# A nanobody against an M15 family peptidase

The surface we are looking at belongs to an M15 family peptidase from Pseudomonadota. It is made mostly of loops, with a few residues from helices and strands, and it mixes greasy side chains with charges of both signs. Our binder is a nanobody of 121 residues. Every complex described here is modelled, and every binding outcome is a prediction drawn from those models, with nothing measured.

Here is the target, which may be one domain of the full protein: MTWRQIVDRSEGHIARLAPGFKERVAKWYQELTAKRIPVLIYCSVRTPKEQDELYAQGRSKKGMKVTNAKGTPVAQSFHCYGRAVDAVPCANTAVGGYTPSWDDEKTYQLMRNCAEKYDLRWLSFETPHFEDATFKDWRALAGVATSAPQAEKPTTAARKVGIRKP

And here is the starting nanobody: EVQLVESGGGLVQPGGSLRLSCAASGRKISNFNIGWFRQAPGKGRELVASIMRGGSDTYYPDSVEGRFTISRDNAKRMVYLQMNSLRAEDTAVYYCAAFRRNVDGEFEYYWGQGTQVTVSS

Residues are numbered sequentially along each chain, without an antibody numbering scheme. Each trial mutates the best design so far, which we call the template, and is compared with it. At the outset, the model cannot place the nanobody on the target with confidence.

## Positions in the three CDR loops

Trial 1 makes N33E/R53D, in CDR1 and CDR2, and the pair is predicted to impair binding. Both mutations make the binder more negative, and it still has no reliable pose. With no contacts to compare, we cannot say which is responsible. We keep the starting design.

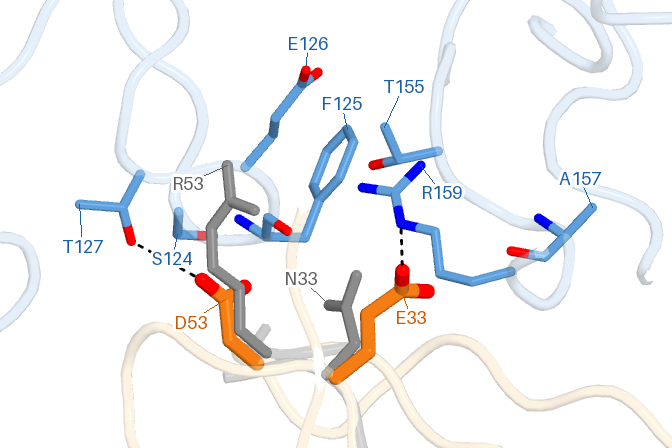
N33E/R53D near the target's F125, E126 and T127, with the old binder laid onto the new pose, old side chains in gray, new ones in orange and target residues in blue. Each close-up shows one of several predicted models, with close polar atoms joined by dashes; the text follows the consensus of the predictions, so the two can differ.

In trial 2, the CDR1 mutation N31D leaves predicted affinity about the same. We can now see a contact, since the aspartate hydrogen bonds to the target's T127, including its backbone. That brings no overall advantage, and the template stays as it is.

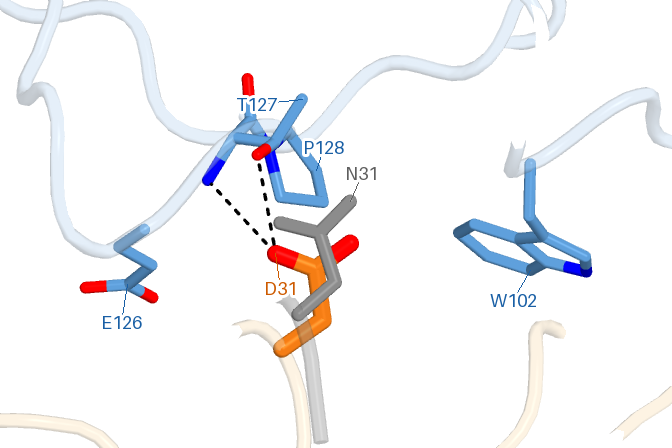
N31D with the target's W102, E126, T127 and P128.

Trial 3 combines N33Y in CDR1 with R100F in CDR3, and it outperforms the template in silico by a wide margin. Where we had no dependable pose, the binder's Y33 now rests on the target's V66 and hydrogen bonds to its backbone, while the binder's F100 lies against the target's W102. Aromatic rings offer broad, rigid surfaces to bury, so these two plausibly anchor the nanobody at separate spots. They arrive together and must share the credit. This is our new template.

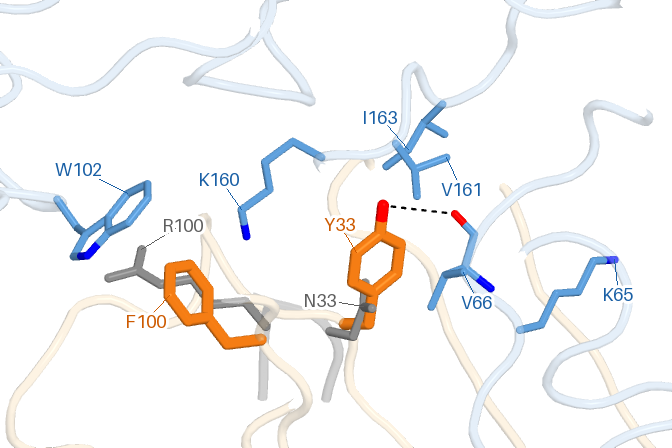
N33Y/R100F with the target's K65, V66 and W102.

## Around the target's loop from M64 to N68

Trial 4 is F99P in CDR3, which is predicted to stabilize the complex. The phenylalanine touches the target's M64, whereas the proline reaches both M64 and V66. The whole pose moves too. The binder's N31 gains packing and a backbone-to-backbone hydrogen bond with the target's F125, and its F32 meets the target's N68.

In exchange, the binder's R27 leaves the target's W102, its K28 loses a backbone hydrogen bond to the target's D103, and its Y33 loses the bond to V66. A smaller nonpolar residue may fit better beside M64, though so much rearrangement makes the cause uncertain. We carry P99 forward.

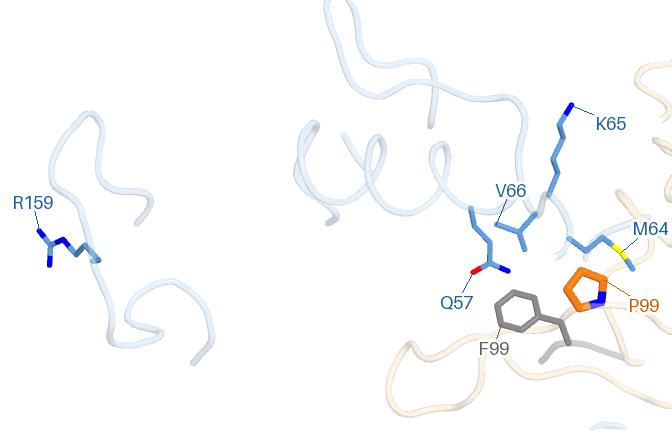
F99P with the target's Q57, M64, K65 and V66.

With G35F/Y110V, in CDR1 and CDR3, trial 5 gives a much lower predicted affinity. In the template, G35 only grazes the target's M64, and Y110 only grazes the target's W102. After the mutations, the model can no longer settle on a pose. A phenylalanine may not fit where there was only a glycine, or the tyrosine may support the shape of CDR3, and this trial cannot separate the two. We keep neither mutation.

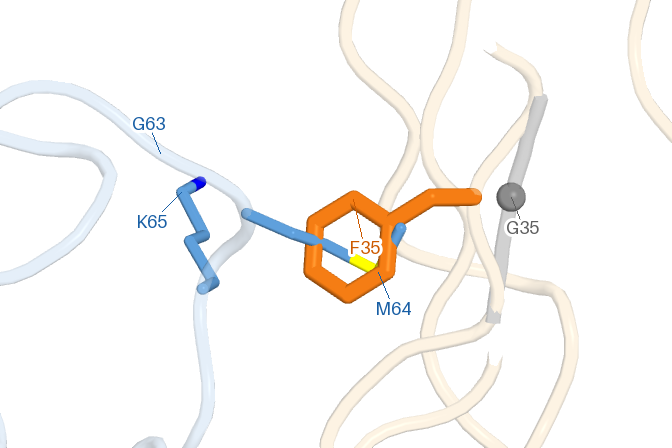
G35F beside the target's G63, M64 and K65, with the variant laid onto the earlier design's pose.

Trial 6 tries Y33H in CDR1, and the variant is predicted to bind worse. The tyrosine in this template spreads across the target's M64, K65, V66 and T67. Histidine packs only against V66, although it does hydrogen bond to that residue's backbone. As the pose shifts, the binder's M52 picks up K65, V66 and T67, but its N31 loses the backbone bond to the target's F125, and its F32 loses N68 and F125. I would infer that a hydrogen bond alone cannot make up for the larger ring. Tyrosine stays.

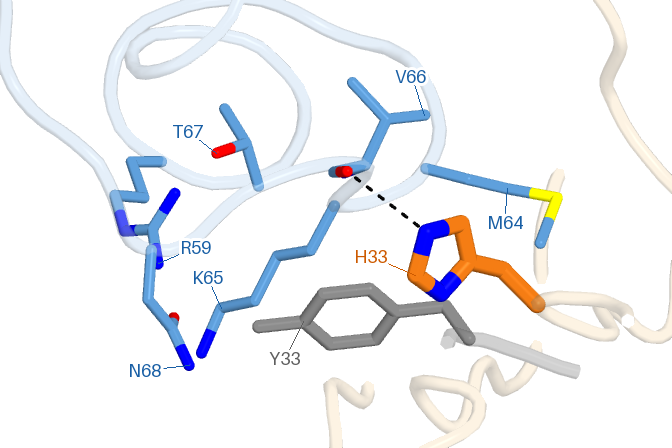
Y33H with the target's loop from M64 to N68.

In trial 7 we make P99L in CDR3, and predicted affinity is higher. Leucine contacts only the target's M64, where proline also touches V66, so the local contacts do not explain the gain.

Look instead at CDR1, because the pose moves again. The binder's R27 returns to the target's W102 and forms a salt bridge with D103, and the binder's K28 recovers its backbone bond to D103. Meanwhile, N31 gives up the target's F125, and F32 gives up N68. Leucine may fit against M64 while letting CDR1 reach the acidic D103. The template now carries L99.

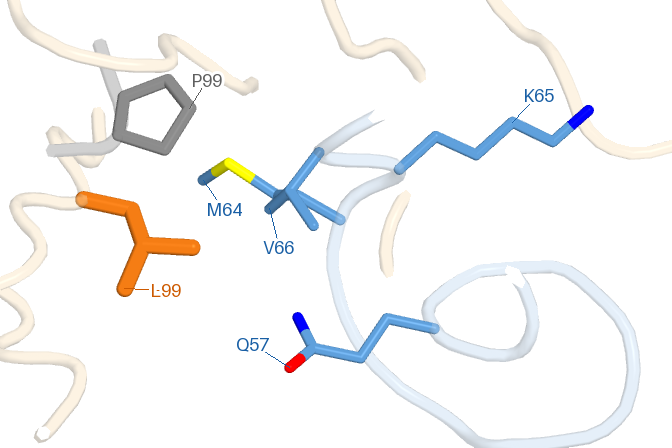
P99L with the target's Q57, M64, K65 and V66.

## CDR1, CDR2 and CDR3 side chains

Trial 8, K28N/L99V in CDR1 and CDR3, underperforms in silico. The binder's K28 packs against the target's D103 and E105 and forms a salt bridge with E105. Asparagine, shorter and neutral, keeps only the backbone bond to D103, and the neighboring R27 loses its salt bridge as well. Valine still touches the target's M64, as leucine does. The visible losses point toward position 28, but we cannot rule out a cost from valine. The template is unchanged.

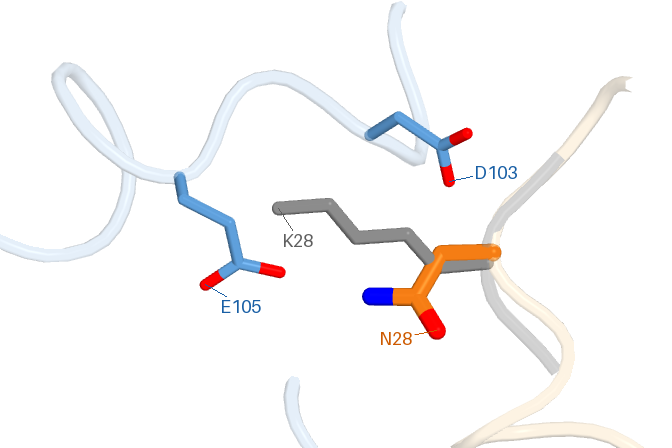
K28N with the target's D103 and E105.

Trial 9 puts D57F into CDR2, and this is predicted to destabilize the complex severely. The aspartate hydrogen bonds to the target's N68. Phenylalanine has no polar group to do that, and it finds no lasting contact of its own. The pose shifts, and the binder's R27 loses its bridge to the target's D103. That small polar contact may help hold the whole nanobody in register, or the ring may simply be too bulky here. We retain the aspartate.

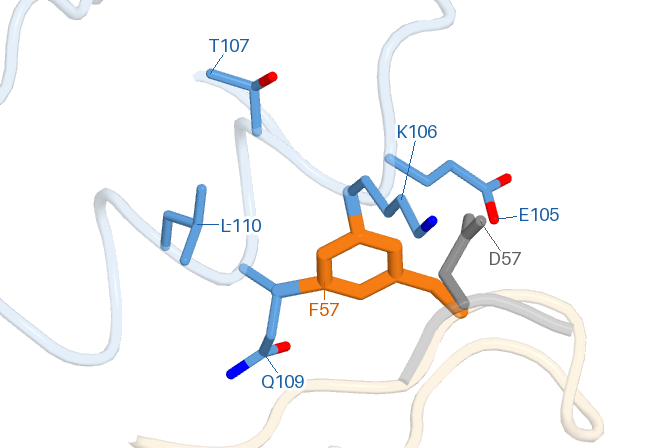
D57F with the target's E105, K106, T107, Q109 and L110, the old binder laid onto the new pose.

Both mutations of trial 10, R101G/F107M, lie in CDR3, and the variant is predicted to bind far worse. The binder's R101 sits near the target's R46, a like charge, but it also packs against L54. Glycine removes the possible repulsion along with the packing. The binder's F107 covers the target's L54, Q57 and V66, whereas methionine just brushes the first two.

Again the pose moves and the R27 salt bridge breaks. The likely cost is lost packing around L54, perhaps with a floppier loop from the glycine, though we cannot divide it between the mutations. Both are dropped.

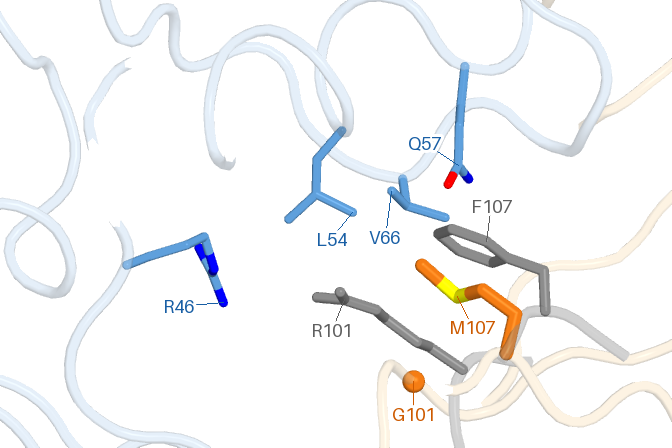
R101G/F107M with the target's R46, L54, Q57 and V66.

Trial 11 makes N31D/Y33M in CDR1, which is predicted to impair binding. Position 31 hydrogen bonds to the target's T127 with either side chain. At position 33, tyrosine bonds to the backbone of the target's V66 in this template, and methionine keeps only the packing on V66. The binder's R27 trades its salt bridge with the target's D103 for simple contact, and its K28 stops packing on E105. Since N31D alone makes little difference in trial 2, I suspect the missing tyrosine, although that comparison uses a different template. We take neither forward.

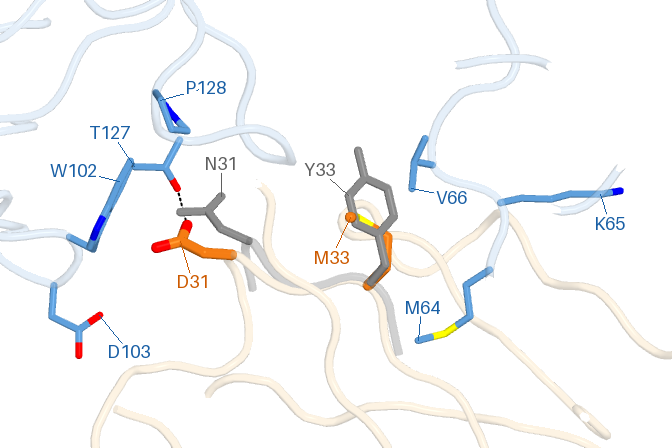
N31D/Y33M with the target's V66, W102, D103 and T127.

## The target's W102 and D103, and other parts of the interface

For trial 12 the mutation is R27Y in CDR1, and predicted affinity is lower. Arginine does two jobs here, lying against the target's W102 and pairing its positive charge with D103. Tyrosine merely touches D103. An uncharged ring seems a poor substitute beside a carboxylate, so R27 stays.

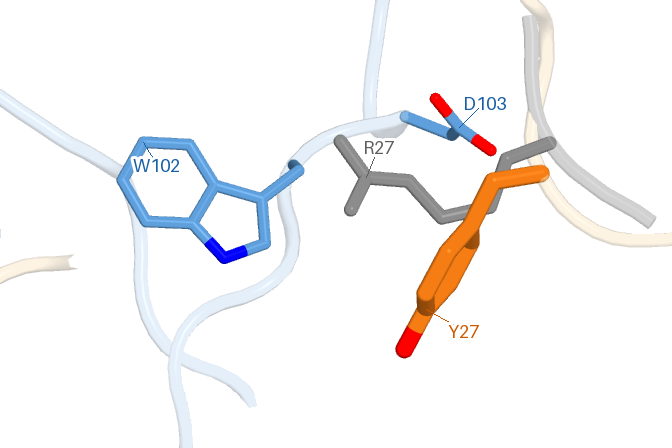
R27Y with the target's W102 and D103.

Trial 13, S56G in CDR2, performs about the same as the template in silico. Neither serine nor glycine makes a persistent contact with the target, which fits the lack of an effect. We leave the serine in place.

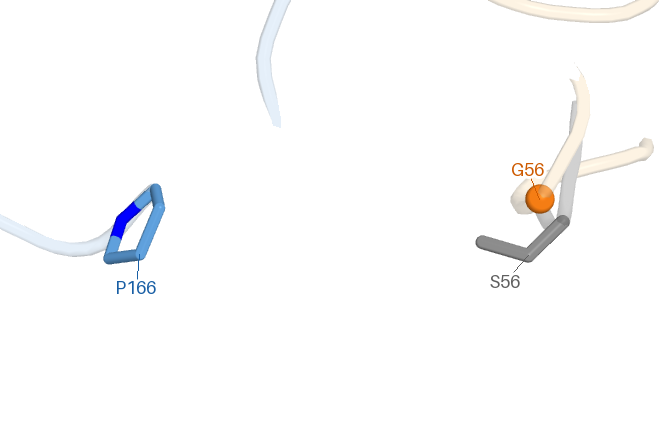
S56G with the target's P166.

Trial 14 introduces K28F in CDR1 and is predicted to destabilize the complex. Phenylalanine keeps the backbone bond to the target's D103 and finds W102, but it gives up lysine's packing on D103 and E105 and the salt bridge to E105. The binder's R27 also loses both W102 and its bridge to D103, so the ring may be displacing its neighbor. Together with trial 8, this suggests that the acidic patch prefers a long, positive side chain. We keep the lysine.

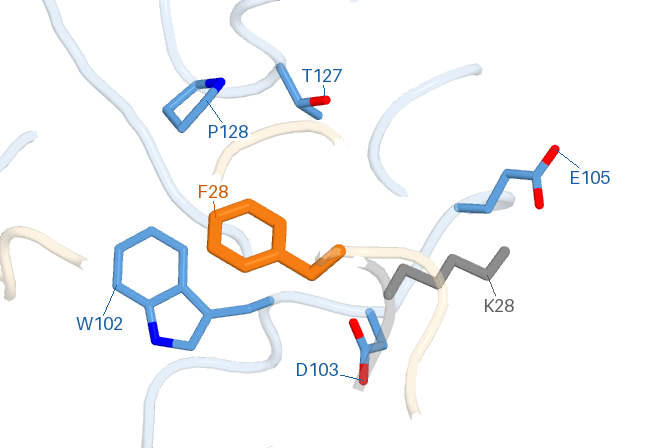
K28F with the target's W102, D103 and E105.

In trial 15, the CDR3 mutation D104N leaves predicted binding essentially unchanged. The aspartate forms a salt bridge with the target's R9, which asparagine scarcely reaches. Salt bridges evidently differ in value, and this one may gain little over contact with water. The template stands.

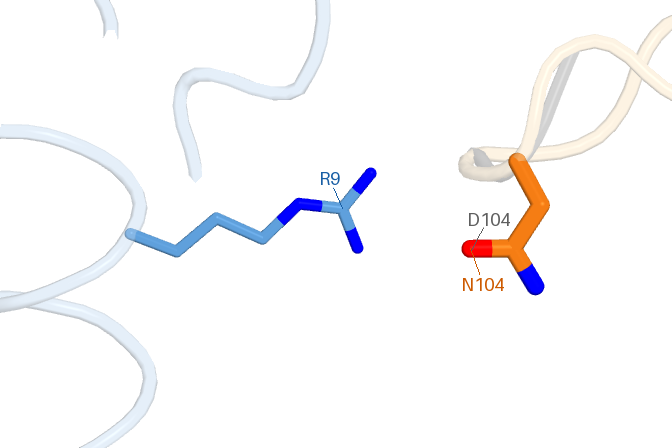
D104N with the target's R9.

## The interface as a whole

The best design is the one from trial 7, carrying N33Y/F99L/R100F. It far outperforms the starting nanobody in silico, and its interface is modelled with confidence.

Here is its sequence: EVQLVESGGGLVQPGGSLRLSCAASGRKISNFYIGWFRQAPGKGRELVASIMRGGSDTYYPDSVEGRFTISRDNAKRMVYLQMNSLRAEDTAVYYCAALFRNVDGEFEYYWGQGTQVTVSS

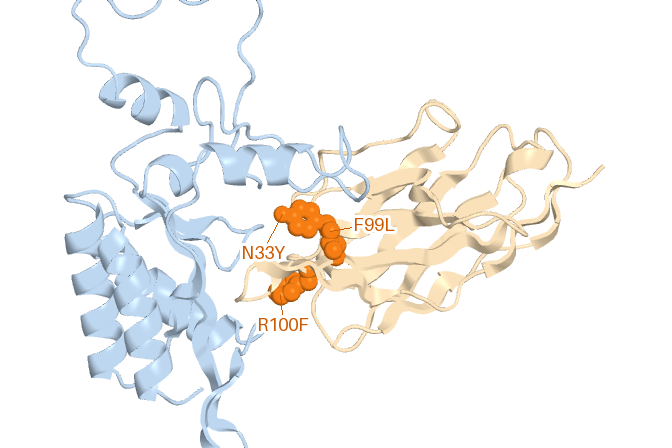
The whole final complex, with the target in pale blue, the binder in pale orange and the side chains that differ from the start as orange spheres.

So what does this target want? The predictions favor nonpolar cover for its loop from M64 to T67. That means tyrosine at binder position 33, offering both a broad ring and a hydrogen bond to V66, and leucine at 99 against M64. They favor phenylalanine at 100 against the target's W102, and R101 and F107 around its L54, although those positions are only tested in pairs. The binder's F37, S50, M52, Y59 and Y109 add packing on that loop, its V103 covers the target's L40, Y42 and W102, and its R53 pairs with E126, but no trial isolates their contributions.

Among polar contacts, the predictions favor long, positive side chains at binder positions 27 and 28, facing the target's D103 and E105, and aspartate at 57, facing N68. Positions 56 and 104 tolerate the small changes tried, as does 31 in the starting design. What the predictions advise against is putting aromatic rings at 27, 28 or 57, replacing the tyrosine at 33, stripping the CDR3 packing around L54, or adding bulk at 35 while removing it at 110.